# Shaping a minibinder against a Bellilinea flavodoxin-like protein

A phenylalanine near the end of a helix marks the site considered here, on a flavodoxin-like domain-containing protein from Bellilinea. Nearby lie a second phenylalanine, several basic residues and a proline-rich tail. The binder is a helical miniprotein of 65 residues. All structures, and all judgments of whether a mutation helps or hurts binding, are computed rather than measured.

Target sequence: MVETSNWIPKDAILVTYATRSGSTAEVAEVIAYEIGQFCGRVDVAPVQRVRDLRPYWAVVLGSPVRHARWLPEAIAFLSAQRATLRLRLMGVFQLCGSLCQDTPQNREAARQAYEEIRRTFPEFRPLEVGMFAGRVSEEMLQHAVHGGQTALKPGDWRDWEAIREWGQKMGKILFGMCQPSLPVRLPPEKL

Starting binder: VLEILRGHLSEPELEEYEARLSDFGFGDIDEYMAQQKGMSREERIAFQREFHAKWLARRAARAAQ

Predicted complex (target, then binder):
């Protein structure tokens, strides 16, 4: 053990997520696999199973968008871990069913969901924000409120090429941000 | 990749990143990844730890100048 006592070891990344149907969990697994091609150990867990962030120098958090908002458990995770997360490198991603049609209007609606997160947690500066189409159920169509409804169809609209490319991008960014000799600060501010 | 990193690193930090790769014979991060092709997860972790240790040693030597 040759590490200094004042900085976080740079050997583990967490990809964590909130999910309802499991579609976001599957995306998180793919993103974690792609990051691991560049950055060694990557753990994947739902936010409810994450108790301790001390092993992780970077955290990538994902949530589906439901009713124009991230899931409550993802927001609760950000709130509960706020002091620690502001000292970590972060990435975020979201799955939004309206992006099954890639239009300027639908992209703006997806951005508005993330904009609420940015307003609530202004100290978080994610290195990247990923916005992907999700799975659309027939139940979601009955309650959907957005433009272009005639083209919305049930199905799995996830663009796995885009998701894999985002994971690779995130892995390359984290590799570049991980200077082996530069510490990520451990101790929280006493004030 | 460099364009991506310019969005997040200062110029000195980007120079450090490039030196880390070039000092060990990698032209870019894609070459670093390609060196690991076919490795198991455990082999990749070991390779990346060795790379990290070599870089720390080199940084220490430079700081002594």

In the starting model, the binder's first three helices gather around target residues Lys172 to Met177, with helix 3 also reaching Gln37 and Phe38. Helix 4 runs from target Gln37 toward Pro180. Mutations are always in the binder, and each mutant is compared with its parent, the best design so far.

## p.Ser22Ala, p.Gln35Arg and p.Phe51Arg

This variant is predicted to bind more weakly than the parent, and it has no reliable pose. Ser22 (helix 2) and Gln35 (helix 3) make no lasting target contact in the parent, while Phe51 (helix 4) grazes target Phe175. A charge beside that ring may be costly, but the three effects cannot be separated.

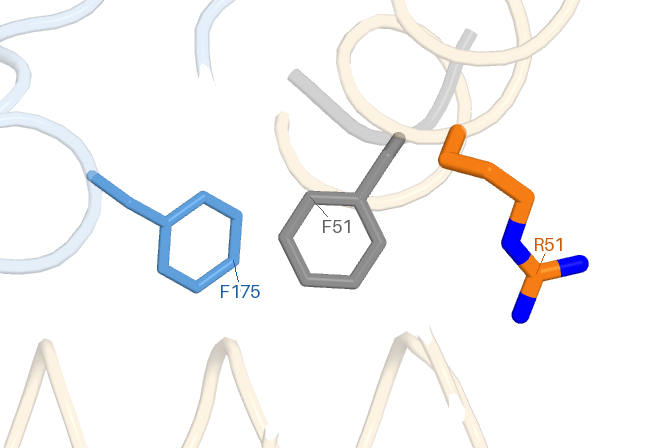
Close-up of p.Phe51Arg with target Phe175, showing the old side chain in gray, the new one in orange and the target in blue. Only one of the repeated predictions is pictured each time, with dashes for its possible hydrogen bonds; the discussion ignores those that don't recur across predictions.

## p.Leu5Asn, p.Arg20His and p.Leu21Val

This set underperforms the parent in predicted binding, and its placement is uncertain. Leu5 (helix 1) normally rests on target Ile173 and Gly176. In helix 2, Arg20 and Leu21 cover target Phe175, and Arg20 hydrogen-bonds to the backbone of target Phe175 and Cys178. A polar residue at 5 and shorter ones at 20 and 21 probably serve these contacts poorly.

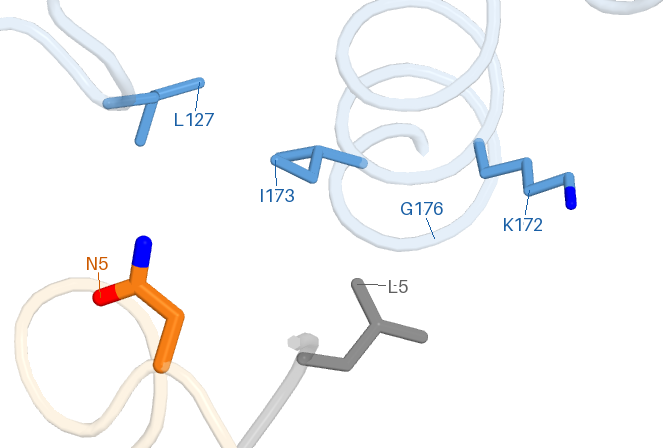
The p.Leu5Asn substitution, overlaid on the parent's pose, with target Leu127, Lys172, Ile173 and Gly176.

## p.Met33Ala

This mutant is predicted to bind far more tightly than the parent. Met33 (helix 3) lies against target Gln37 and Phe38, and alanine keeps the Phe38 contact with just a methyl group. The smaller, helix-favoring residue may let the surfaces settle together more easily, although the contacts alone do not explain so large a gain. The mutant becomes the parent.

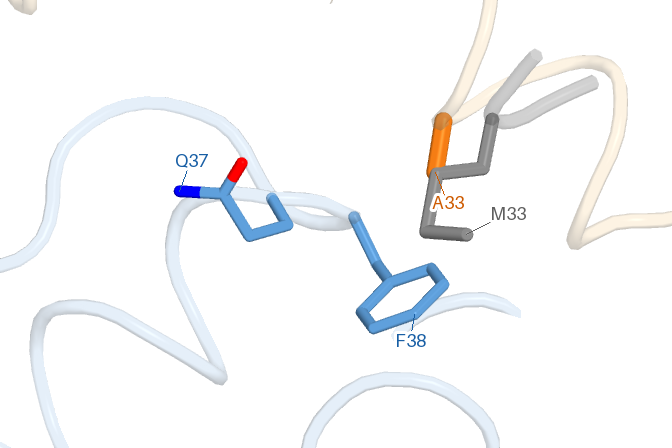
Close-up of p.Met33Ala with target Gln37 and Phe38.

## p.Ile45Gln

When this mutation is modeled, the complex is destabilized. Ile45 (helix 4) presses against target Arg41, whereas glutamine only brushes target Gly40 and Arg41. Binder Phe51 gains contact with target Phe175, without making up the difference. An arginine has a hydrocarbon stem, and isoleucine is probably the better partner for it.

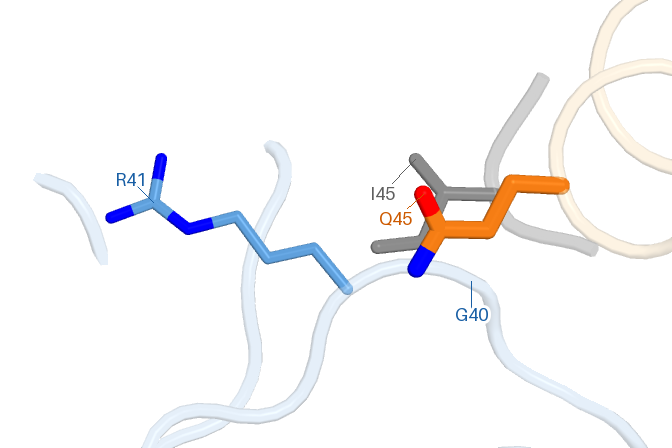
Close-up of p.Ile45Gln with target Gly40 and Arg41.

## p.Leu5Tyr, p.His8Met and p.Tyr17Ser

The computed binding of this mutant is judged far worse than the parent's, and no dependable pose emerges. In the parent, Leu5 and His8 of helix 1 flank target Met177, while Tyr17 (helix 2) covers target Phe175 and Gly176. Adding bulk at 5 while removing the ring at 17 plausibly spoils the fit over this largely nonpolar patch.

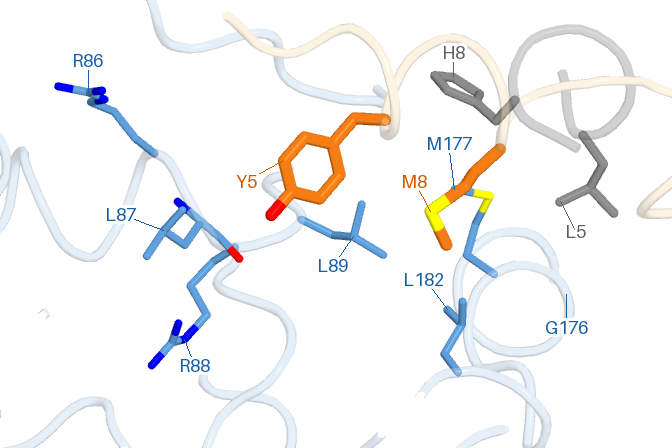
The p.Leu5Tyr and p.His8Met substitutions, overlaid on the parent's pose, with target Arg86 to Leu89, Gly176, Met177 and Leu182.

## p.Ile4Val, p.Tyr32Leu and p.Ala33Leu

This variant is a much weaker predicted binder than the parent and cannot be placed with confidence. Ile4 (helix 1) normally touches target Ile173, and Tyr32 (helix 3) spans target Phe38 and Phe175. Both replacements offer less surface. Leucine also returns bulk to position 33, where trimming helped, though its share of the loss is unknown.

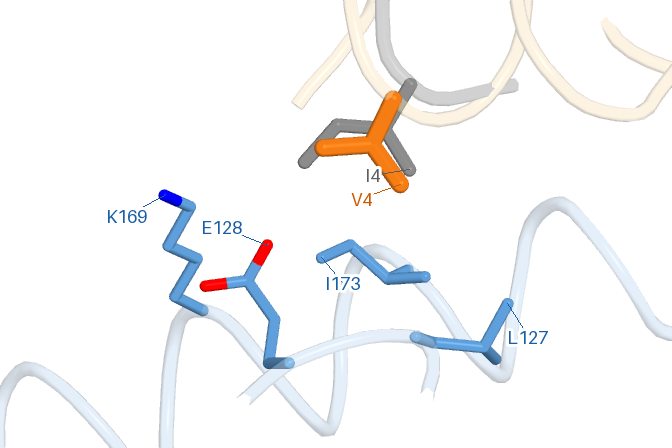
Close-up of p.Ile4Val with target Leu127, Glu128, Lys169 and Ile173.

## p.Leu5Gly, p.Gln36Glu and p.Ile45Ser

This set falls far short of the parent in predicted binding, leaving the pose unresolved. Glycine removes the side chain that meets target Ile173, Gly176 and Met177, and it may loosen helix 1. Serine gives up most of the nonpolar surface facing target Arg41. Gln36 (helix 3) only skims target Gln37 in the parent, so the other two mutations are likelier causes.

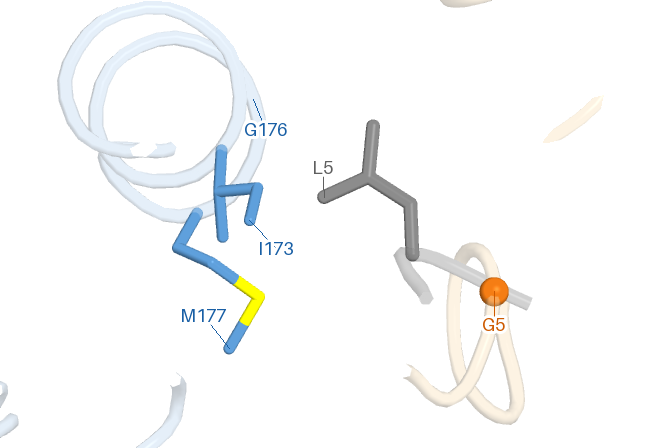
The p.Leu5Gly substitution, overlaid on the parent's pose, with target Ile173, Gly176 and Met177.

## p.Ile4Leu, p.Arg20Phe and p.Arg41Phe

This mutant is expected to bind far more loosely than the parent, and its position on the target is uncertain. Leucine reshapes the side chain facing target Ile173. Binder Arg41 (helix 4) normally hydrogen-bonds to the backbone of target Val42 and forms a salt bridge with target Asp43. Phenylalanine can supply neither interaction, nor the backbone bonds of Arg20, which may explain the loss.

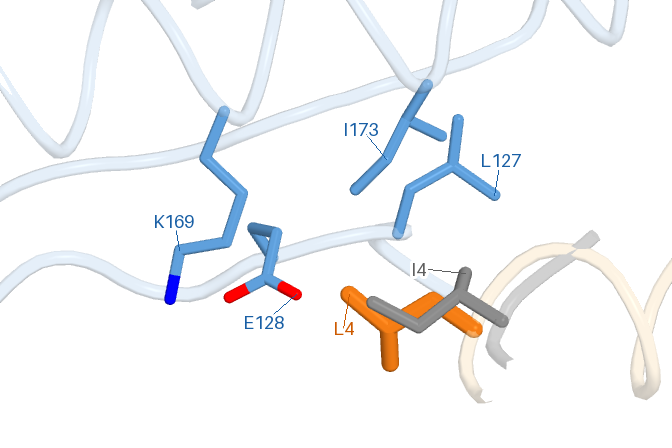
Close-up of p.Ile4Leu with target Leu127, Glu128, Lys169 and Ile173.

## p.Val1Tyr, p.Ile4His and p.Tyr17Gln

When these mutations are modeled, the complex is strongly destabilized. His4 keeps target Ile173, reaches Lys169 and gains a hydrogen bond to Glu128. However, the N-terminal Tyr1 retains target Lys172 but loses Ile173, and Gln17 retains target Gly176 but loses Phe175. Leu5 also leaves target Gly176 and Met177, and Arg20 loses its bond to target Cys178. A new peripheral hydrogen bond apparently cannot pay for this erosion of the center.

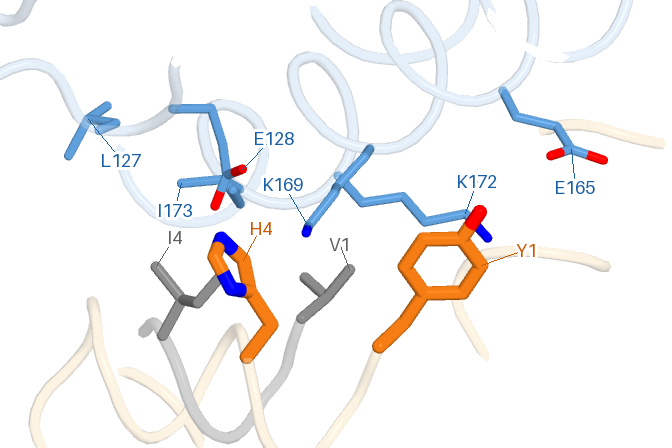
Close-up of p.Ile4His and p.Val1Tyr with target Leu127, Glu128, Glu165, Lys169, Lys172 and Ile173.

## p.Arg20Phe, p.Tyr32Leu and p.Arg59Lys

Predicted binding is judged far worse than the parent's, and the binder shifts. Phe20 makes no lasting contact, and Leu32 keeps target Phe175 but loses Phe38. In helix 4, Lys59 merely grazes target Gln179, where arginine lay against Pro180 and Ser181. Helix 1 finds new contacts, including a hydrogen bond from His8 to target Glu128, but Leu21 leaves target Phe175. The arginine at 20 and ring at 32 may help hold the binder in register.

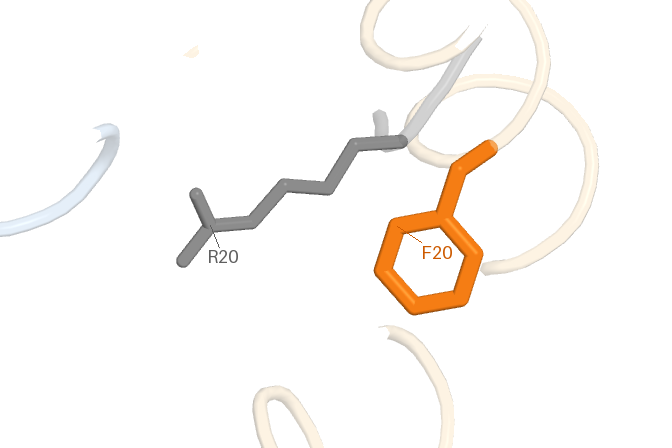
Close-up of p.Arg20Phe, with the parent overlaid on the new pose and no target residue near enough to be drawn.

## p.Ile29Phe

This variant is predicted to be a far weaker binder than the parent. In helix 3, Phe29 touches the same target residues as isoleucine: Phe38, Lys172 and Phe175. Yet Asp30 loses its salt bridge to target Lys172, Ala33 leaves target Phe38, and Arg20 loses its bond to target Cys178. New contacts, including a hydrogen bond from Tyr17 to the backbone of target Lys172, do not compensate. The ring seems too large, displacing its neighbors to make room.

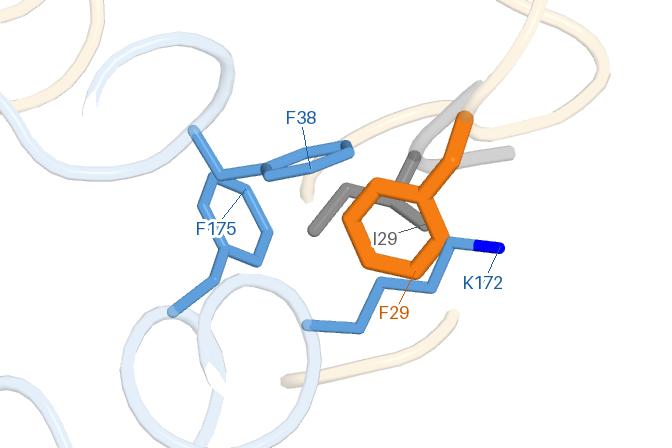
Close-up of p.Ile29Phe with target Phe38, Lys172 and Phe175.

## p.Ile29Tyr, p.Arg41Val and p.Arg44Thr

This set greatly underperforms the parent in predicted binding and yields no trustworthy pose. Tyrosine probably crowds position 29 as phenylalanine does. In helix 4, valine cannot reproduce the polar bonds to target Val42 and Asp43, and threonine may be too short to reach target Gly36 and Gln37 as Arg44 does.

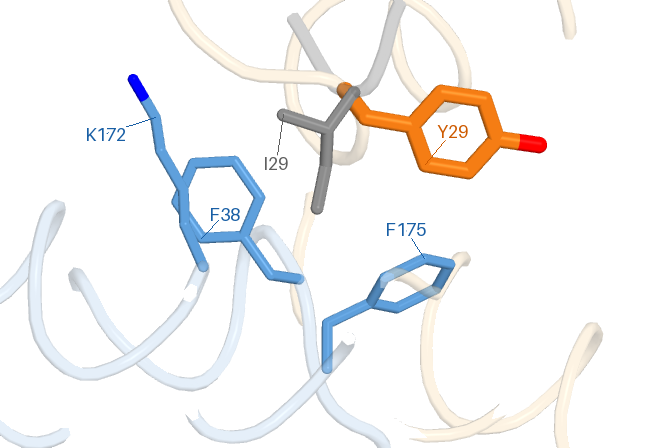
The p.Ile29Tyr substitution, overlaid on the parent's pose, with target Phe38, Lys172 and Phe175.

## p.His8Thr, p.Ile45Val and p.Arg49Phe

This mutant is modeled as binding much more loosely than the parent, in a shifted pose. Thr8 keeps target Met177 but loses Leu127, while Val45 still meets target Arg41. Replacing Arg49 (helix 4) removes a positive charge near target Arg41, but also a salt bridge with target Asp11, and phenylalanine finds no stable partner. The lost contacts may outweigh any relief of repulsion.

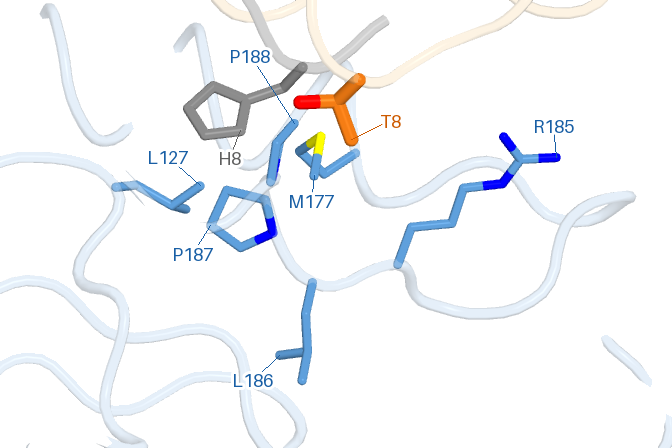
Close-up of p.His8Thr with target Leu127, Met177 and Arg185 to Pro188.

## p.Gly27Lys, p.Phe47Tyr and p.His52Asn

When these mutations are modeled, the complex is stabilized. Positions 27 (a loop) and 47 (helix 4) have no persistent target contact before or after, and Asn52 (helix 4) rests on target Pro180 as histidine does. The contacts do not explain the gain, and no single mutation can be credited. All three pass into the new parent.

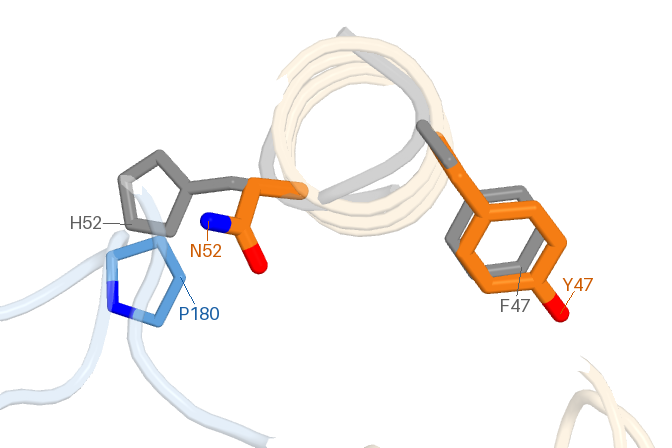
Close-up of p.His52Asn and p.Phe47Tyr with target Pro180.

## p.Leu5Phe, p.Leu9Phe and p.Tyr17Phe

This mutant's computed binding is judged far worse than the parent's. Phe17 preserves the contacts with target Phe175 and Gly176. Phe5, however, leaves target Gly176 and Met177 and lies on Lys172 and Ile173, while Phe9, in the loop after helix 1, spreads from target Met177 onto Ile173 and Gly176. Ile4 loses target Ile173, and His8 exchanges target Met177 for Glu128 and Ile173. The larger rings seem to push helix 1 out of register.

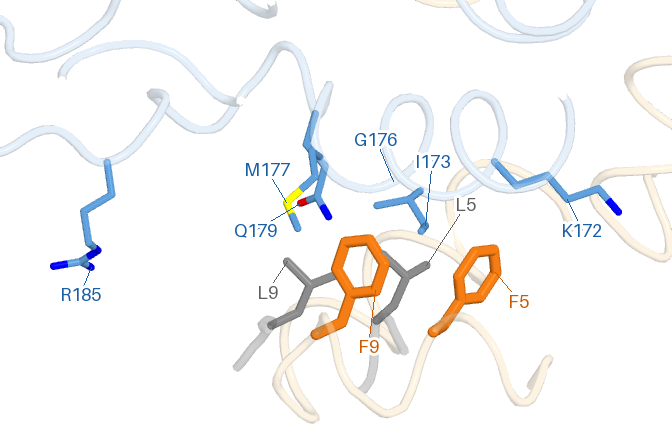
Close-up of p.Leu9Phe and p.Leu5Phe with target Lys172, Ile173, Gly176, Met177, Gln179 and Arg185.

## p.Arg20Gln, p.Asp30Tyr and p.Ala33Val

This variant is a far weaker predicted binder than the parent, with no credible pose. Glutamine may be too short to inherit the backbone bond from Arg20 to target Phe175. Tyrosine at 30 (helix 3) cannot form the salt bridge with target Lys172, and valine adds a branch beside target Phe38. Any of these could contribute.

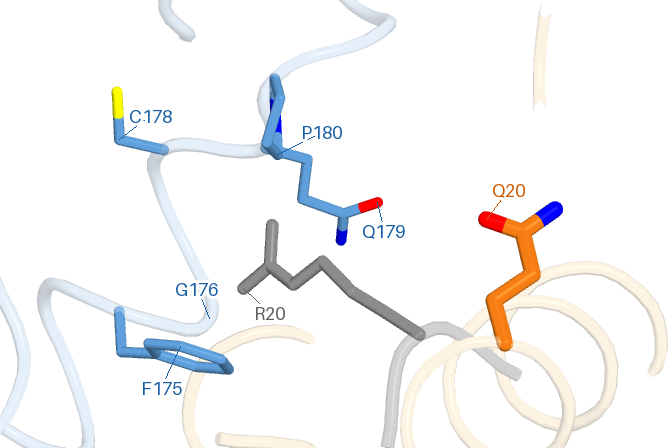
The p.Arg20Gln substitution, overlaid on the parent's pose, with target Phe175, Gly176, Cys178, Gln179 and Pro180.

## p.Glu18Gln, p.Ile29Pro and p.Asn52Asp

This set outperforms the parent in predicted binding. Position 18 (helix 2) remains without lasting target contact, and Asp52 stays on target Pro180. Pro29 keeps target Phe38, Lys172 and Phe175 with a compact ring, and proline is often well suited to the start of a helix. The gain comes despite a closer approach of binder Arg41 to the like-charged target Arg41. Its source is not isolated, and all three mutations are retained.

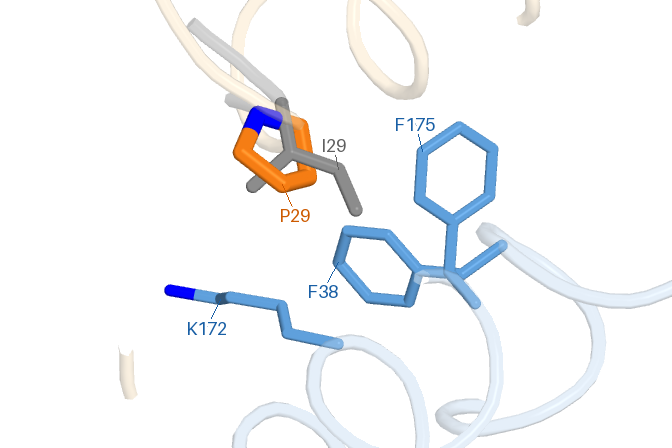
Close-up of p.Ile29Pro with target Phe38, Lys172 and Phe175.

## The resulting design

This last mutant is the best overall. It is predicted to bind far better than the starting binder, with a confidently modeled interface. It carries p.Glu18Gln, p.Gly27Lys, p.Ile29Pro, p.Met33Ala, p.Phe47Tyr and p.His52Asp.

Final binder: VLEILRGHLSEPELEEYQARLSDFGFKDPDEYAAQQKGMSREERIAYQREFDAKWLARRAARAAQ

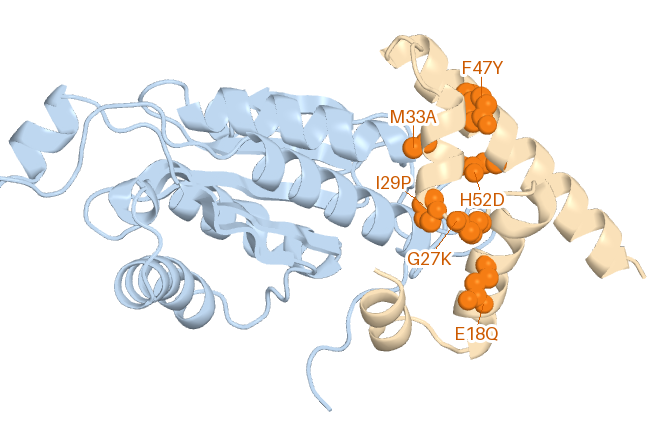
The whole final complex, with the target in pale blue, the binder in pale orange and side chains that differ from the start as orange spheres.

## What the target wants

The predictions favor a close nonpolar fit around target Phe175 and Phe38, supplied by binder Tyr17, Leu21, Tyr32, a compact proline or isoleucine at 29, and alanine at 33. They also favor moderate aliphatic side chains at binder positions 4, 5 and 9, over target Ile173, Gly176 and Met177, with His8 alongside. In helix 4, isoleucine suits position 45 against target Arg41, while Asp52, Trp55 and Leu56 cover target Pro180.

Around this core, the favored designs keep binder Arg20 for the backbone of target Phe175 and Cys178, Asp30 for target Lys172, and Arg41 for target Val42 and Asp43. In the final model, binder Gln48 also bonds to the backbone of target Gly36, Gln37 and Gly40, and binder Glu13 pairs with target Arg185.

The clearest things to avoid, because single mutants test them, are phenylalanine at 29, methionine in place of alanine at 33, and glutamine at 45. Combined mutants argue more tentatively against aromatic residues at 5 and 9, losing the rings at 17 and 32, and replacing the arginines at 20 and 41.